Tuning a nanobody against a Vibrio G5P protein

The target is a G5P family DNA-binding protein from Vibrio: MLVIEVAPEDVKVTTRIIPARGDNPARTVYDQTVLFRMGGRSIIESRLSHDSENDRLEAGLYTLDGSSYQINNFGGAELKKGYQQTIIPLKQAIAPFMNSLK

The starting nanobody, numbered sequentially, is: QVQLVESGGGLVQPGGSLRLSCAASGFPFRRLDMAWFRQAPGKEREGVSWLTASGSRATYVDSVKDRFTISRHNANNTVYLQMNMLKPEDTAIYYCAARPSPLWPSDPEPDYYWGQGTQVTVSS

Co-folded model of the target and the binder:
Amino acid sequence: MLVIEVAPEDVKVTTRIIPARGDNPARTVYDQTVLFRMGGRSIIESRLSHDSENDRLEAGLYTLDGSSYQINNFGGAELKKGYQQTIIPLKQAIAPFMNSLK
Amino acid sequence: QVQLVESGGGLVQPGGSLRLSCAASGFPFRRLDMAWFRQAPGKEREGVSWLTASGSRATYVDSVKDRFTISRHNANNTVYLQMNMLKPEDTAIYYCAARPSPLWPSDPEPDYYWGQGTQVTVSS
Repeated sequence: MLVIEVAPEDVKVTTRIIPARGDNPARTVYDQTVLFRMGGRSIIESRLSHDSENDRLEAGLYTLDGSSYQINNFGGAELKKGYQQTIIPLKQAIAPFMNSLK
Repeated sequence: QVQLVESGGGLVQPGGSLRLSCAASGFPFRRLDMAWFRQAPGKEREGVSWLTASGSRATYVDSVKDRFTISRHNANNTVYLQMNMLKPEDTAIYYCAARPSPLWPSDPEPDYYWGQGTQVTVSS
């Protein structure tokens, strides 16, 4: 299972400006450090973008919601494009299945 | 696939008001940046207003500032454009547009999904 971790020291954001392009105005985004637990001992640092400082994640464990995946034409599971993915708290992701884990 | 359905267009006299609505489906609405564009006869489609997914920032083209207000209502997956003090030059087909808000800094900007448009006619 992909686990995304927000460490207590990473409950903060840094500002980044996306410049105006064509008819699209400039916009400010708020980047937050996260840790990807890739299985075994592999931990990769990455960035998550928010469109408001108030959307920053609290410390804890997260994952991708099942809607972040698709079944391709060959019946294989694959990730959707990054912007189509949804991050949810890990406890929320597993809660519907807890009875099946007995 | 994001699906967008506009409504609320019509005929109105100069100085009048209209409220456009756009219902979105097929993607988590809280993750959608929403916008309104318009295209007058014989002209290129132009941006009118933009609202970020969080609702934290609204932007307007200069010609509609202080007359138009963009808003979103997350409970019913709808974005609105309140148009006041309408002028004949506001006559156009108004398009709702949406795209997912950036999630990872390395992602390219996604293309807009478009509604089919709603006609607004301001005639004296």

All structures and outcomes here are computed predictions, and none has been checked by experiment.

What does R57E+P110A do to the starting baseline? In the binder, R57 of CDR2 grazes target T28, and P110 of CDR3 rests on target Y83.

Result: Predicted affinity holds about level, and the baseline stays. E57 hydrogen-bonds to the target T28 backbone, but A110 has no stable partner and binder L103 loses contacts, so gains and losses may cancel.

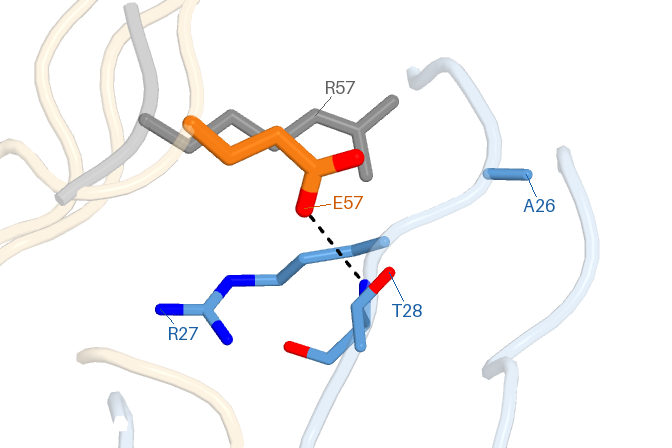
R57E beside target A26, R27 and T28, with the old side chain gray, the new one orange and target residues blue. The close-ups each come from a single predicted structure, whose polar contacts are dashed; the text goes by what most predictions agree on, which may be fewer bonds.

How does R31I+R99L fare? R31 in CDR1 hydrogen-bonds to the backbone of target Y83 and Q85, while R99 in CDR3 brushes target N24.

Result: The calculation strongly disfavors it and finds no reliable binding arrangement. Neither greasy side chain can donate hydrogen bonds, which may matter most at 31.

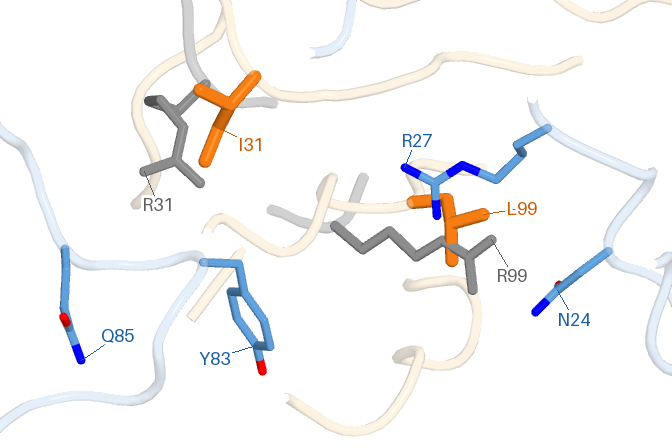
R31I+R99L with target N24, R27, Y83 and Q85.

What about F27L+S101N+Y113W? F27 in CDR1 lies against target Q84. In CDR3, S101 skims target R27, D51 and Y83, and Y113 skims Q84.

Result: Predicted binding is essentially unchanged, so nothing is kept. L27 and W113 settle on target Y83, and N101 hydrogen-bonds to target R27 and D51. The loss of binder D33's salt bridge may help offset these gains.

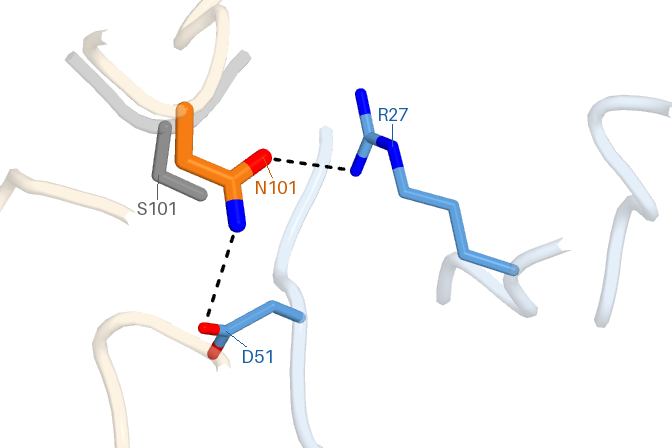
S101N with target R27 and D51.

What follows from F27H+L103V+P108N? Binder F27 meets target Q84. In CDR3, L103 packs against target L48 and Q85 and pairs backbones with S49, while P108 grazes target Y83.

Result: The modelled interaction gets weaker. V103 keeps the backbone bond but shifts to target G82 and Y83, perhaps being too short to reach L48. H27 and N108 contribute little contact.

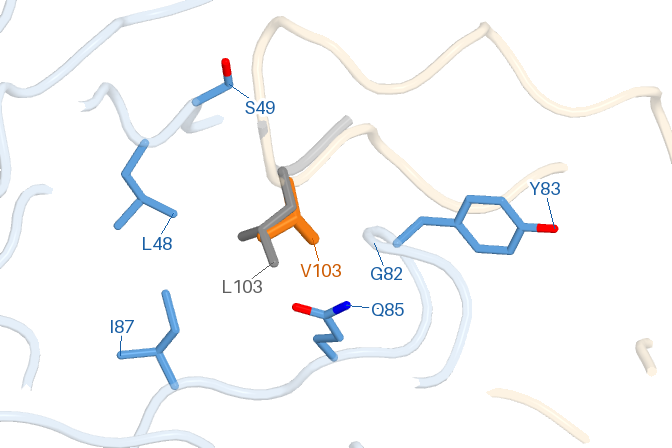
L103V among target L48, S49, G82, Y83 and Q85.

What happens with T52A+P102G? T52 in CDR2 leans on target D51, and P102 in CDR3 on target R27.

Result: Predicted affinity falls sharply, with no trustworthy complex to inspect. Glycine may loosen CDR3 too much, though losing the hydroxyl at 52 could also matter.

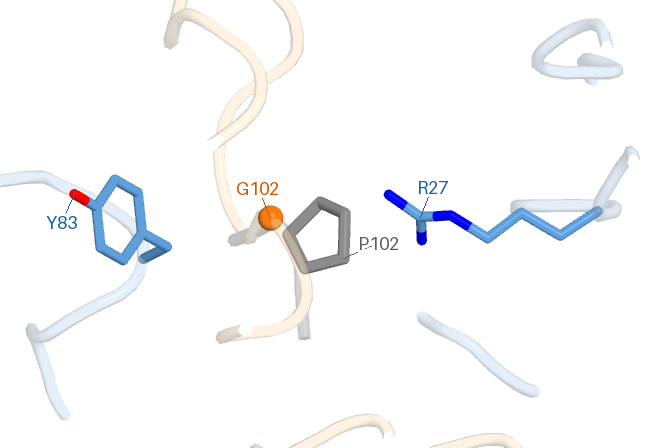
P102G near target R27 and Y83.

How does R57E+Y112W compare? Binder R57 has only slight contact with target T28, and Y112 in CDR3 hydrogen-bonds to target N24.

Result: Predicted binding is stronger, and this mutant becomes the baseline. E57 again bonds to the target T28 backbone, while W112 keeps a hydrogen bond to target N24 and adds packing. The broader ring plausibly helps, as may an acid near target R27, but neither change is tested alone.

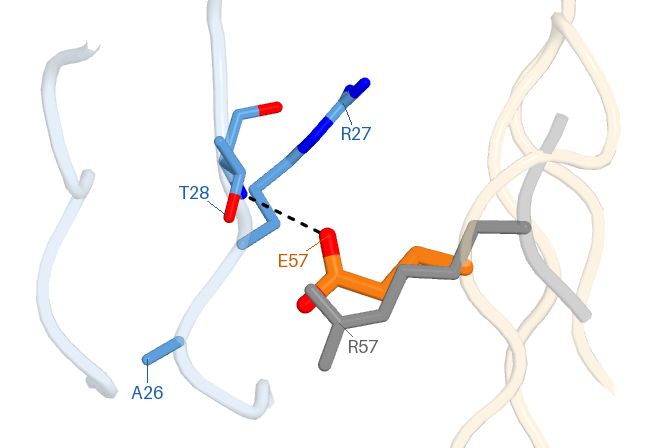
R57E alongside target A26, R27 and T28.

What is the effect of W104S+P105L in CDR3? W104 nestles among target F36, R47, L48, G82 and I87 and hydrogen-bonds to Q85. P105 touches target R16 and R47.

Result: Predicted affinity falls. S104 makes only glancing contact, L105 moves onto target L48 and Q85, and binder L103 loses its backbone bond. Serine is probably too small and polar for this largely hydrophobic patch.

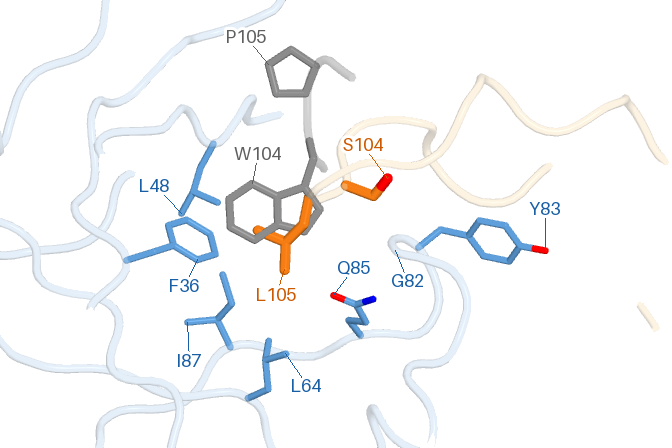
W104S+P105L with target F36, L48, G82, Q85 and I87.

And R31S+L103F? Binder R31 bonds to the backbone of target Y83 and Q85. L103 now sits against target L48, Y83 and Q85, its backbone paired with S49.

Result: This pair is disfavored by the calculation. S31 has no lasting contact, and F103 retains only target Y83. Serine likely lacks the reach, and the ring may be too bulky to let the backbones pair.

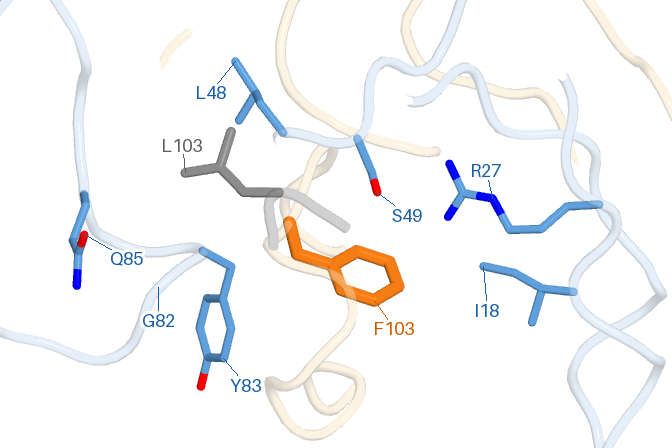
L103F near target L48, S49, Y83 and Q85.

What does S56I+T59N do in CDR2? S56 lightly brushes target D51, and T59 rests on target P25.

Result: The modelled interaction stays much the same, as does the baseline. I56 picks up target S52 and N59 still meets target P25, suggesting some latitude at these positions.

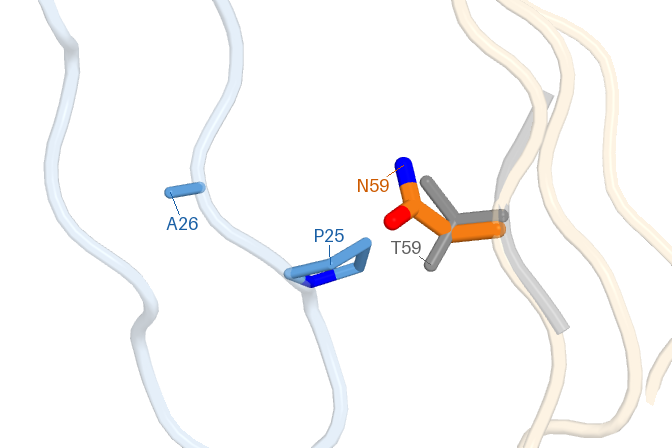
T59N beside target P25 and A26.

How about S56F+P100S+E109T? Binder S56 is at the edge of target D51. In CDR3, P100 packs against target Y83 and E109 grazes target R21.

Result: Predicted binding is much weaker, and the binder's placement becomes uncertain. Proline may be needed to shape the loop against target Y83, although the other changes could share the blame.

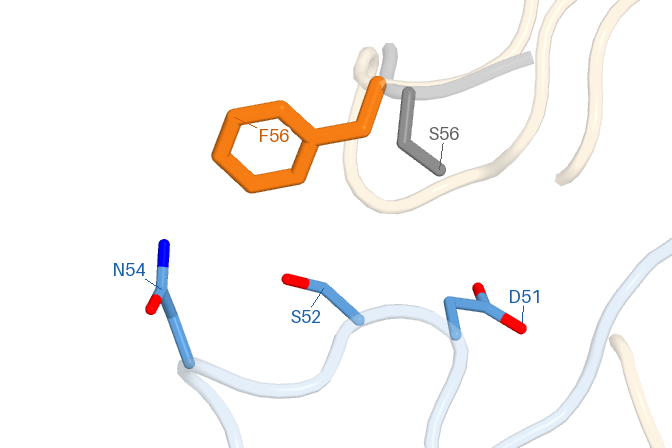
S56F near target D51, S52 and N54.

What comes of R31Q+E57P+P102F? Binder R31 holds the backbone of target Y83 and Q85, E57 holds that of T28, and P102 lies against target I18 and R27.

Result: The calculation heavily disfavors this mutant and yields no dependable structure. All three CDRs are altered, so the cause is unclear, though even polar glutamine may not replace arginine's reach and charge.

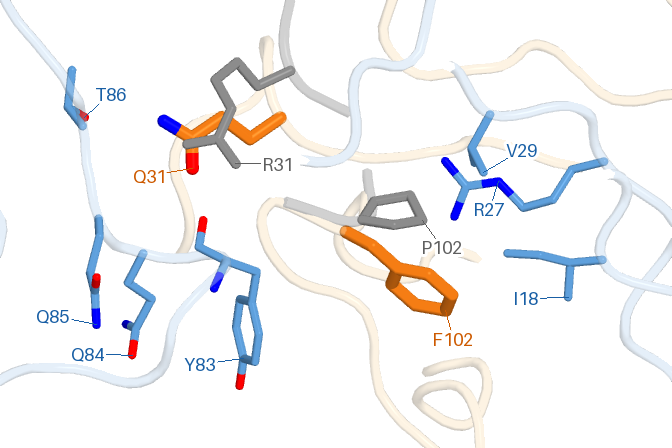
P102F+R31Q with target I18, R27, Y83 and Q85.

Where does R31L+S56F lead? Binder R31 supplies hydrogen bonds at target Y83 and Q85, whereas S56 hardly meets target D51.

Result: Predicted affinity falls steeply, without a credible docking. Leucine cannot supply those bonds, and phenylalanine may be a poor neighbor for the acidic target loop.

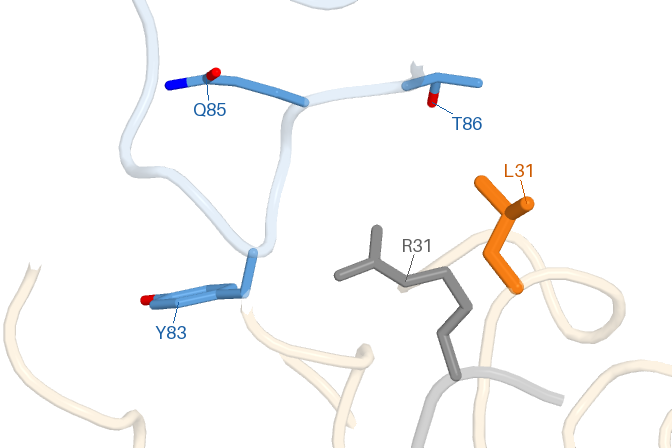
R31L with target Y83, Q85 and T86.

What if the pair is R31L+P100T? Both binder residues engage target Y83, R31 through its backbone and P100 by packing.

Result: The modelled interaction gets far weaker, and no convincing complex forms. Disturbing both holds on the same target segment is a plausible cause.

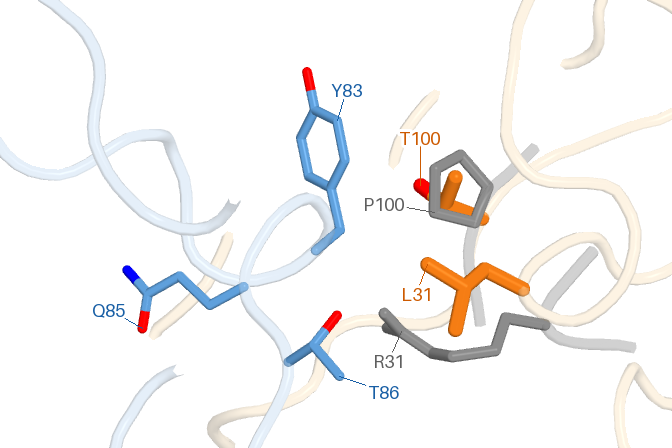
R31L+P100T near target Y83, Q85 and T86.

How does F27A+W104M perform? Binder F27 now just skims target Y83, while W104 covers the patch around target F36, L48 and I87 and bonds to Q85.

Result: Predicted binding is weaker. A27 loses touch, and M104 only brushes target S46, R47 and S49. As with serine, the missing broad ring and its hydrogen-bond donor are the likely problem, so hydrophobicity alone seems insufficient.

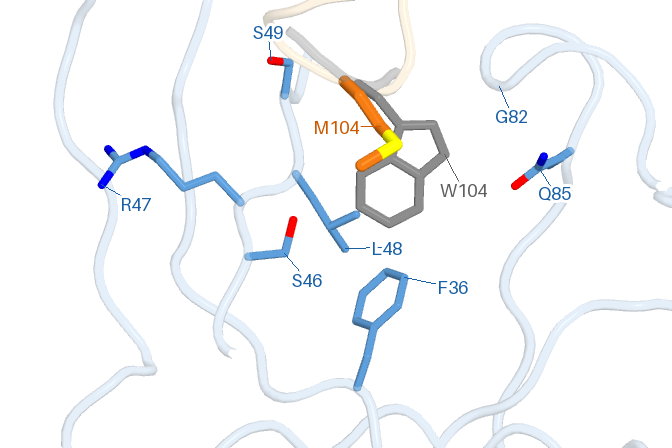
W104M with target F36, S46, R47, L48 and S49.

What about S54D+S56T+P100G? In CDR2, S54 presses on target D51 and S56 grazes it, while P100 in CDR3 meets target Y83.

Result: Predicted affinity drops a long way, leaving the binding geometry unresolved. D54 could repel target D51, and glycine gives up proline's rigidity and packing surface.

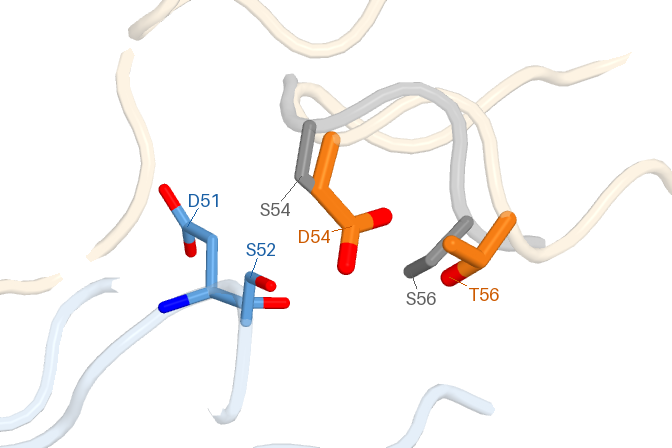
S54D+S56T beside target D51 and S52.

What does P102A+P105T bring to CDR3? P102 contacts target I18 and R27, and P105 contacts target R16 and R47.

Result: Predicted affinity rises, and both changes enter the baseline. A102 merely brushes target S49, but T105 packs against target D31, R47 and S49 and pairs backbones with R47. Unlike proline, threonine has a backbone NH to offer the target strand, which may explain the gain. Proline at 102 is dispensable in this combination.

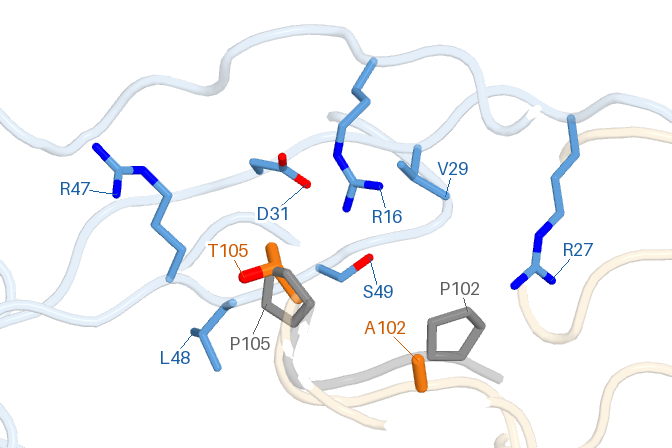
P105T+P102A with target R16, R27, D31, R47 and S49.

How does D33N+T52S+S56N fare? D33 in CDR1 forms a salt bridge with target R27 but also lies near the like-charged target D51. In CDR2, T52 packs against D51 and S56 bonds to its backbone.

Result: The modelled interaction gets stronger, and all three changes are kept. N33 rests on target R27, S52 and N56 have no stable partners, and binder S101 gains a hydrogen bond to target R27. Relieving repulsion with target D51 may outweigh the lost salt bridge, though no mutant separates these changes.

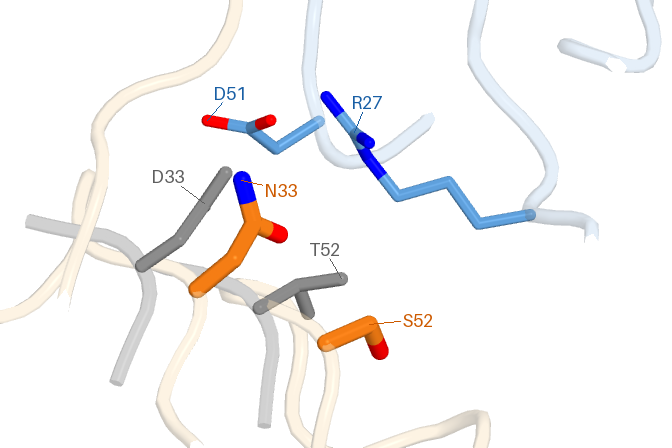
D33N+T52S with target R27 and D51.

The best design overall carries D33N+T52S+S56N+R57E+P102A+P105T+Y112W. Its interface is modelled with confidence, and its predicted binding is far stronger than at the start: QVQLVESGGGLVQPGGSLRLSCAASGFPFRRLNMAWFRQAPGKEREGVSWLSASGNEATYVDSVKDRFTISRHNANNTVYLQMNMLKPEDTAIYYCAARPSALWTSDPEPDWYWGQGTQVTVSS

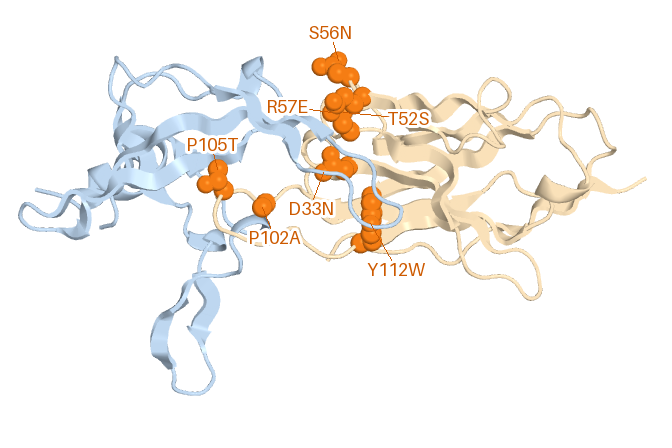
The whole final complex, with the target pale blue, the binder pale orange and side chains that differ from the start as orange spheres.

The predictions favor a binder whose CDR3 lies along the target strand at R47 to S49. Binder L103 pairs backbones with target S49 and packs against L48, W104 fills the patch around target V34, F36 and I87, and T105 bonds to the R47 backbone. They also favor keeping binder R31, a long hydrogen-bond donor, and the rigid P100 against target Y83. Every mutant replacing R31, P100, L103 or W104 does worse in the calculation, although each carries other changes too.

Around that core, the favored binder has neutral N33 and polar S101 near target R27 and D51, E57 bonding to target T28, and the aromatic W50 and W112 against the target's D23 to P25 loop. The calculations argue against shrinking W104, making L103 shorter or bulkier, and putting a greasy side chain at 31. More tentatively, they discourage glycine at 100 or 102, phenylalanine at 56 and acidic side chains close to target D51.